Mutations in a nanobody designed against a HeH/LEM domain-containing protein

The target, a HeH/LEM domain-containing protein from an unclassified Solibacillus, has the sequence: MPKFKVTKPFMDVHSKEEYTENQEIEMSVERSIEAATNLAKFGGGFFVAVEDETPPKTPNDLTVAELKEELEKLNIDYPSDAKKAELLALFEGAGEQ

The starting nanobody has the sequence: QVQLQESGGGLVQAGGSLRLSCAASGSFSSDRFMGWYRQAPGKQREFVAISNNIAAVYAGSVKGRFTISRDNAKNTVYLQMNSLEPEDTAVYYCNVYLGRLAYWGQGTQVTVSA

Predicted structure:
Amino acid sequence: MPKFKVTKPFMDVHSKEEYTENQEIEMSVERSIEAATNLAKFGGGFFVAVEDETPPKTPNDLTVAELKEELEKLNIDYPSDAKKAELLALFEGAGEQ
Amino acid sequence: QVQLQESGGGLVQAGGSLRLSCAASGSFSSDRFMGWYRQAPGKQREFVAISNNIAAVYAGSVKGRFTISRDNAKNTVYLQMNSLEPEDTAVYYCNVYLGRLAYWGQGTQVTVSA
């Protein structure tokens, strides 16, 4: 799980939990940008990423089962008997819409 | 196919500045997260910055020196790099997120001499 270091105090708008300077928080990269978006009206700059050596995978790195799972999360239909190449093409098409 | 093309790398003296650009293909990415990673020789690719249309998150090692920005009309993300240090020497890769996955560019070399 990626880690972030708090550089200015802030409060989570949903949990009402307060975070203090130098506190480390574990959250996904996706959650971090959502939090930063909510904090943008206050000037931004509330936390930074601690160095992360686990970059996101590309679709080609996944198995057929994993690709189907990710397509379902994106609400993209696929044939149940699709081969890996067909599933990869659906990801590429989604990126162009 | 999603295609990303980085540009703007080069050789610069410590304390100098560079601006990297990354153009994404098609009408893709205006509502997607785009970011920058870097890979120094002998190291794993590491996070530098991510942005959406509203906010950005940075690695602590670059905060205050690097700024990510976007031009949605051109499907382009930028990385302004100021106060460069020799430790910033790396191949810089642009990416675009698709859920928790990403597509990557081929990278642009940045070399910071002492």

The site spans two parts of the target. The binder's CDR2 lies against the helix bearing target I33, A36 and T37 and the strand bearing A49. CDR3 and nearby framework residues cover the target's P55 to P59 loop, and CDR3 also reaches the helical residues L62, E70, L74 and F91. Numbering is sequential along each chain and follows no antibody scheme. All structures and binding effects described here are computed, and none is measured in a laboratory. Each round mutates the running best and is compared with it.

Round 1 changes V to K at position 57, A to Y at position 59 and L to A at position 101. The set is predicted to be severely damaging, and the variant cannot be placed reliably on the target. In the starting design, binder V57 rests on target F4, S32, I33 and F47, while L101 lies among target K57, P59, L62, E70 and F91. A charge in the first patch or a shortened side chain in the second could disrupt hydrophobic packing. Binder A59 has only marginal contact.

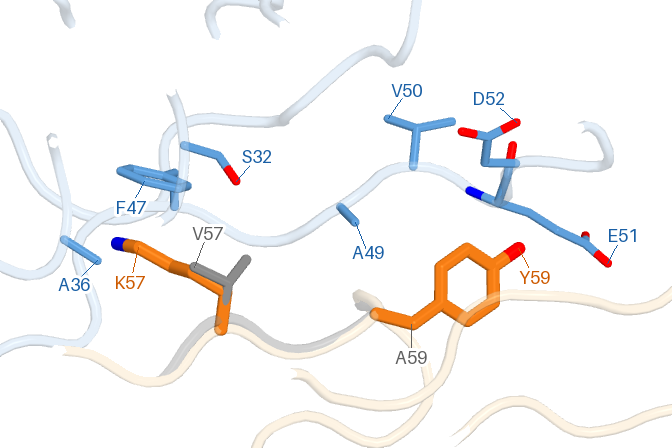
V to K at position 57 and A to Y at position 59 are overlaid on the earlier pose near target S32, F47 and A49, with old side chains gray, new ones orange and target residues blue. Here and below, any dashes link polar atoms that lie close in one sampled model; the description keeps to bonds found in a majority of the models.

Round 2 changes F to N at position 33 and A to T at position 102. The pair is expected to help and becomes the running best. Binder F33 in CDR1 packs against target E30 and I33, whereas N33 only grazes I33. In CDR3, T102 keeps the contact with target P56 and the backbone hydrogen bond to K57, but loses one to T58. Framework Q44 gains contact with target P55. With more contacts lost than gained, the improvement has no obvious structural explanation.

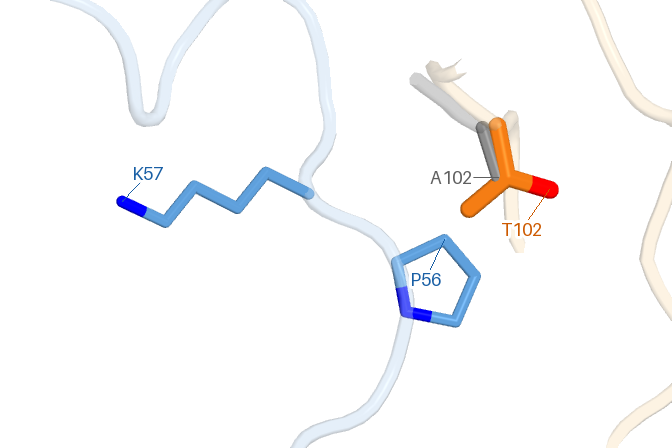
A to T at position 102 is shown beside target P56 and K57.

Round 3 tests S to T at position 27, Y to V at position 58 and N to E at position 95. The variant is inferior by the score. In the running best, binder S27 packs on target E96 and hydrogen-bonds to its backbone, but T27 merely brushes E92. Binder V58 retains the backbone bond to target A49, and position 95 stays peripheral. The lost E96 contacts may contribute, as may the withdrawal of framework Y37 and Q44 from target P55.

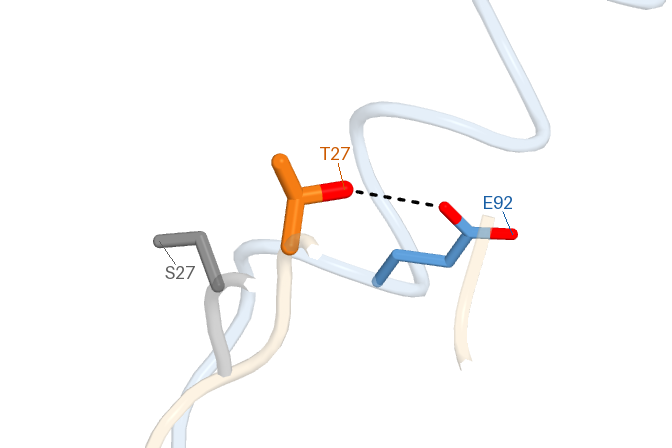
S to T at position 27 is shown near target E92, with the old binder overlaid on the new pose.

Round 4 introduces N to L at position 52, Y to Q at position 58 and G to P at position 99. These mutations are expected to hurt badly, and no dependable binding geometry emerges. Binder N52 in CDR2 packs on target I33 and hydrogen-bonds to T37, a bond that a leucine side chain cannot make. Proline could also distort CDR3 by replacing a flexible glycine, so the cause remains open.

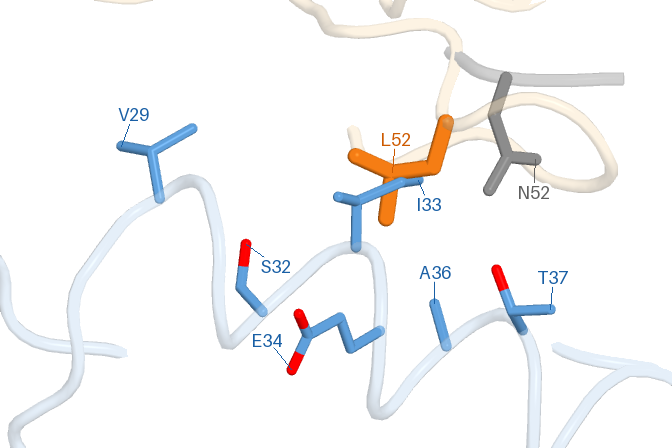
N to L at position 52 is overlaid on the earlier pose near target I33, A36 and T37.

Round 5 combines N to D at position 33, Y to P at position 58 and T to K at position 102. The result is far inferior by the score. Binder D33 remains marginal, and P58 keeps the bond to target A49 while adding contact with V48. Binder K102 still touches target P56 but loses the backbone bond to K57. That loss may loosen CDR3, although proline could also strain the binder strand that pairs with target A49.

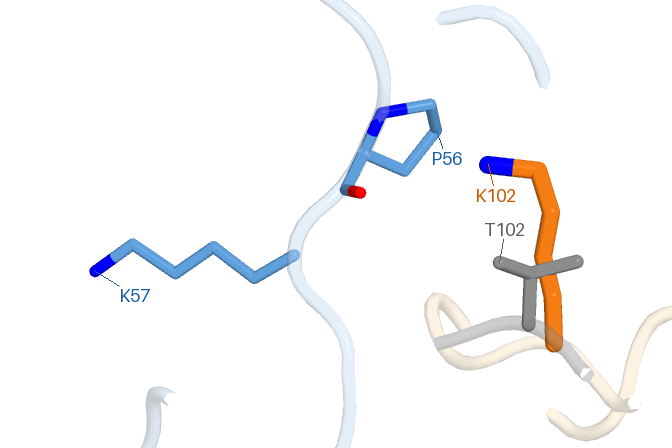
T to K at position 102 is shown beside target P56 and K57.

Round 6 changes I to W at position 50, A to G at position 55 and Y to W at position 58. Together they are predicted to be damaging. Binder W50 keeps the isoleucine's contacts with target V29 and I33, adds F4 and S32, and hydrogen-bonds to S32. However, binder V57 loses target I33, and G55 gives up alanine's packing on target A36. The bond at position 58 persists. The larger ring at position 50 may gain its contacts at the expense of its neighbors.

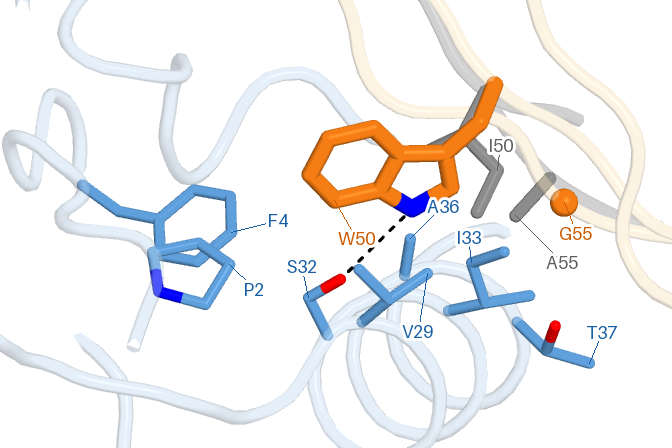
I to W at position 50 and A to G at position 55 are shown with target F4, V29, S32, I33 and A36.

Round 7 tests S to K at position 27 and R to Q at position 32. The pair is predicted to be tolerated, with no clear gain, so it is not carried forward. Binder K27 still packs on target E96 but lacks serine's hydrogen bond, and Q32 loses arginine's packing and hydrogen bond at target G95. These CDR1 side-chain bonds to the target's C-terminal end therefore appear dispensable.

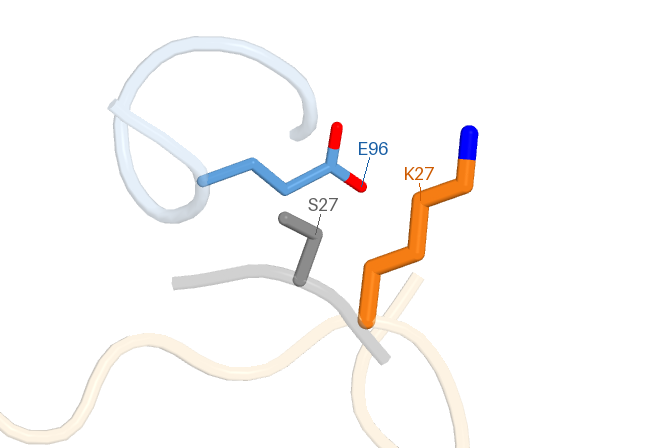
S to K at position 27 is shown beside target E96.

Round 8 introduces S to Y at position 27, I to T at position 54 and Y to R at position 103. The variant is about level by the score, and the running best stands. Binder Y27 keeps contact with target E96 without the hydrogen bond, and T54 packs on target T37 as isoleucine does. Binder R103 trades packing on target P59 for a salt bridge with E92, while binder L98 loses target F91. Gains and losses may cancel.

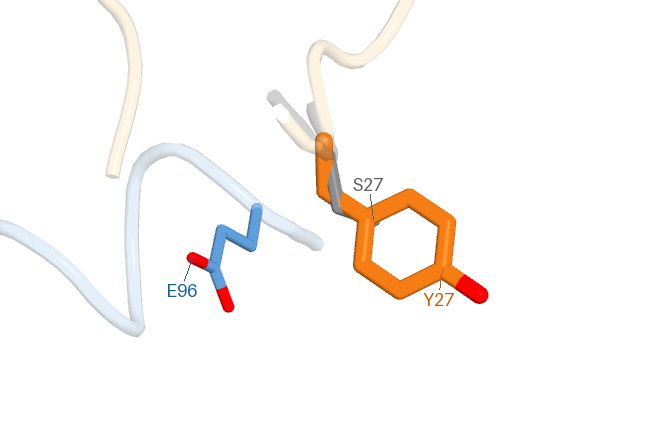
S to Y at position 27 is shown beside target E96.

Round 9 changes N to F at position 33, N to I at position 95 and L to Q at position 101. The combination is expected to hurt greatly, leaving the variant without a trustworthy pose. Phenylalanine at position 33 is compatible with a bound pose in the starting design, and binder N95 scarcely touches the target. A plausible cause is the polar amide at position 101, where leucine meets target P59, L62 and F91.

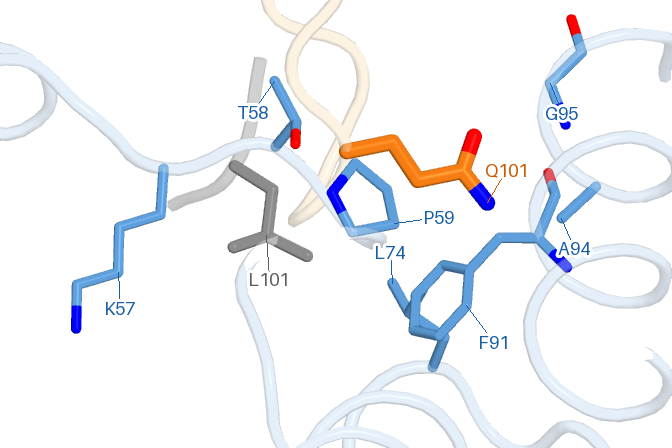
L to Q at position 101 is overlaid on the earlier pose near target K57, P59 and F91.

Round 10 combines F to N at position 28, Y to N at position 97 and L to V at position 101. This set is predicted to be damaging. Neither asparagine holds a steady contact, so binder Y97's packing on target V29 disappears. Binder V101 touches only target T58 and P59, losing K57, L62, E70 and F91. Valine is hydrophobic but seems too short to replace leucine here.

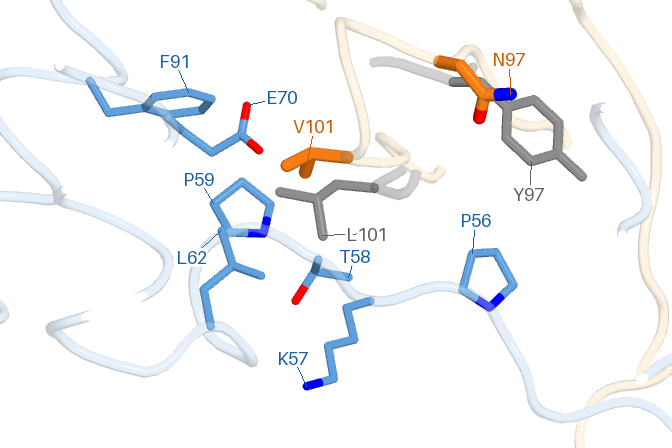
L to V at position 101 and Y to N at position 97 are shown with target P56, T58, P59, L62 and F91.

Round 11 tests A to D at position 55 and G to K at position 99. The variant is inferior by the score. Binder A55 packs on target A36, whereas D55 only skims that helix, where a carboxylate may be poorly accommodated. Binder K99 gains packing on target F91 and G95, and binder L98 and Y103 also add contacts. These gains evidently do not offset the costs, which may include binder Q1 and S27 losing contacts with target E96.

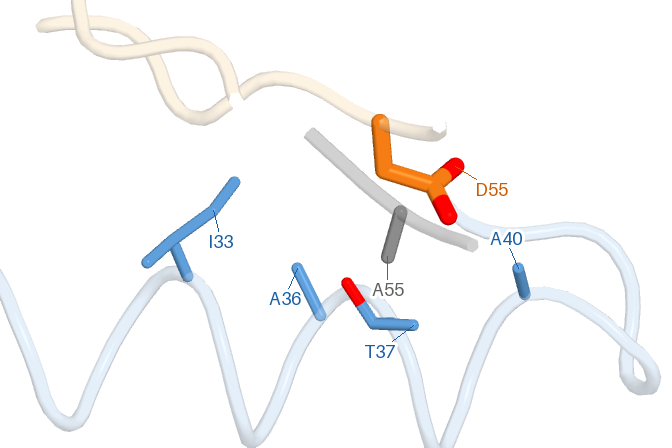
A to D at position 55 is shown with target I33, A36, T37 and A40.

Round 12 changes I to F at position 50, N to F at position 52, L to K at position 101 and T to S at position 102. A large damaging effect is predicted, and the position of the binder becomes uncertain. Two new rings may crowd target I33, and F52 cannot keep asparagine's hydrogen bond to target T37. Lysine also brings charge to leucine's largely hydrophobic site. These effects cannot be separated.

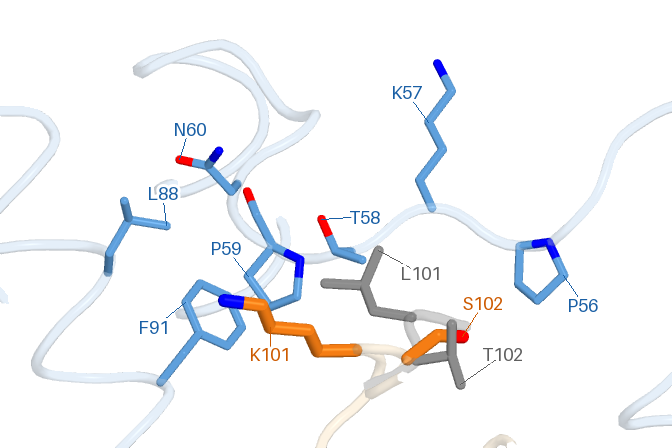
L to K at position 101 and T to S at position 102 are overlaid on the earlier pose near target P56, K57, P59 and F91.

Round 13 introduces S to Q at position 27, I to T at position 54 and Y to V at position 97. The mutations are expected to hurt. Binder Q27 has only glancing contacts, T54 retains target T37, and V97 loses tyrosine's packing on target V29. Since T54 and other replacements at position 27 appear in tolerated variants, suspicion falls on the loss of the aromatic ring at position 97, as in round 10.

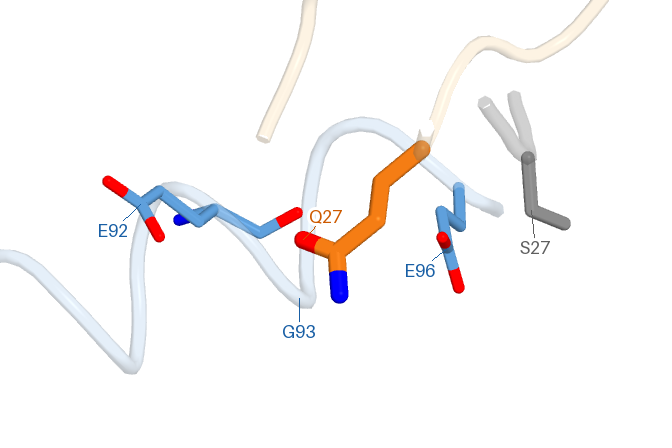
S to Q at position 27 is shown with target E92, G93 and E96.

Round 14 pairs L to G at position 101 with T to F at position 102. The pair is inferior by the score. Binder G101 loses all of leucine's packing and only grazes target K57. Binder F102 loses both threonine's contact with target P56 and its backbone bond to K57. Framework Y37 also leaves target P55, consistent with a looser hold on this loop.

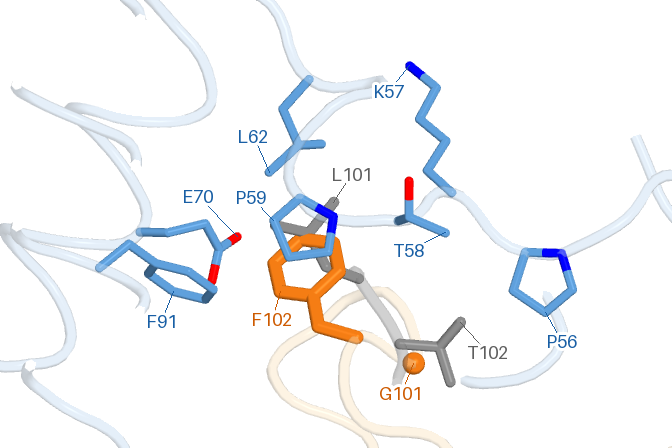
T to F at position 102 and L to G at position 101 are shown with target P56, K57, P59, L62 and F91.

Round 15 changes F to V at position 28, S to T at position 30 and Y to F at position 58. The set is predicted to be advantageous and is carried forward. Binder position 28 stays marginal, position 30 has no steady contact before or after, and F58 preserves the backbone bond to target A49. Binder S27 gains a backbone hydrogen bond with target Q97. The benefit may come from a repositioned CDR1, but no single mutation can be credited.

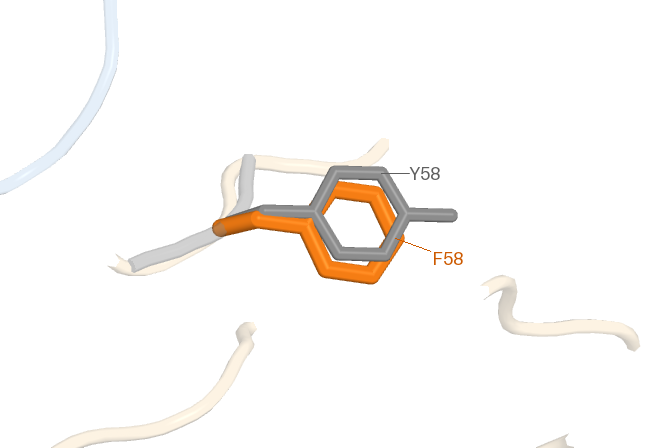
Y to F at position 58 is shown, with no target residue close enough to be drawn.

Round 16 combines M to R at position 34, A to T at position 56, A to S at position 59 and Y to D at position 103. The variant is superior by the score and becomes the running best. None of the new residues makes a firm contact, and binder D103 largely gives up tyrosine's packing on target P59. Instead, binder G26 and V28 gain backbone hydrogen bonds to target Q97, and S29 gains one with target G95, while contacts with E96 are lost. The effect is probably indirect.

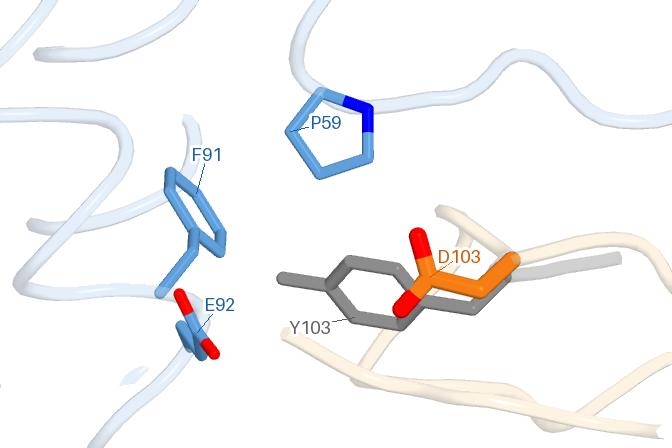
Y to D at position 103 is shown with target P59, F91 and E92.

Round 17 tests V to A at position 28, N to D at position 33, L to I at position 98 and L to T at position 101. The set is expected to hurt severely, and no reliable complex is obtained. In the running best, binder L98 packs on target L74, F91, A94 and G95, and L101 also contacts F91. Replacing both with beta-branched residues could undo this packing. Binder D33 would also put a charge where N33 now packs on target I33.

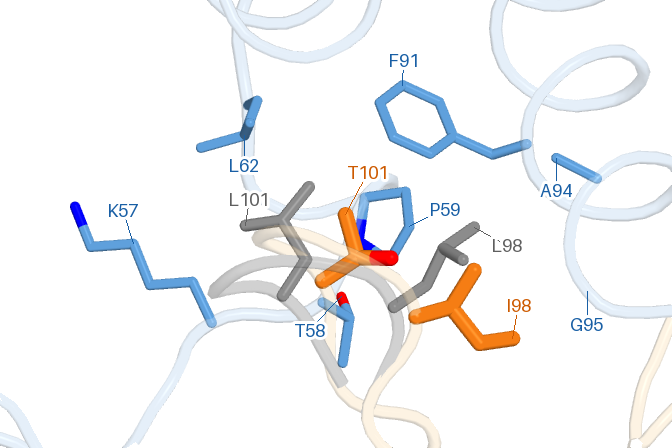
L to T at position 101 and L to I at position 98 are overlaid on the earlier pose near target P59, L62, F91 and A94.

The best design overall comes from round 16 and carries the mutations of rounds 2, 15 and 16. It is far superior to the start by the score and has a confidently predicted interface. Its sequence is: QVQLQESGGGLVQAGGSLRLSCAASGSVSTDRNRGWYRQAPGKQREFVAISNNIATVFSGSVKGRFTISRDNAKNTVYLQMNSLEPEDTAVYYCNVYLGRLTDWGQGTQVTVSA

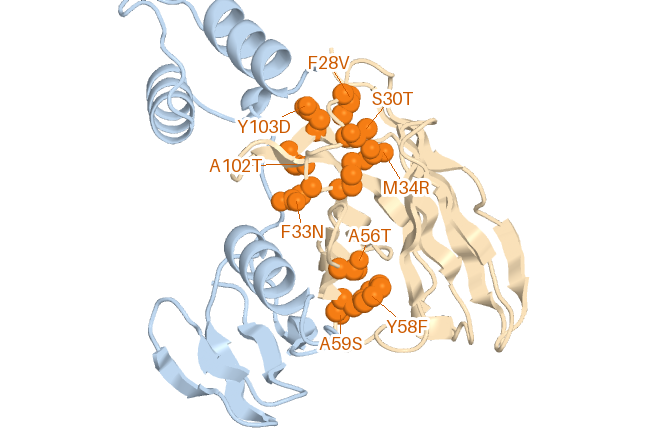
The final complex is shown with the target in pale blue, the binder in pale orange and side chains that differ from the start as orange spheres.

The predictions favor a binder that holds both parts of this site, although every round combines mutations and single-residue preferences remain inferences. In CDR3, they favor leucine at position 101 against target P59, L62 and F91, since every variant with a smaller, polar or charged residue there fares worse. Binder L98 packs alongside, and R100 forms a salt bridge with target E70. Position 102 appears to suit a compact residue such as threonine that preserves the backbone bond to target K57. Binder Y97 and framework Y37 and W104 supply aromatic packing on the target's P55 and P56.

Around CDR2, the predictions favor moderate hydrophobic side chains at binder I50 and V57, asparagine at position 52 to bond with target T37, and alanine at position 55 against target A36. Binder positions 58 and 60 pair through their backbones with target A49, with phenylalanine or tyrosine preferred at 58. CDR1 allows more side-chain variation, and the improved designs add backbone bonds to target G95 and Q97. The changes to avoid are charge in the hydrophobic patches, bulky rings at binder positions 50 and 52, large residues at 102, and shorter replacements for Y97 or L101.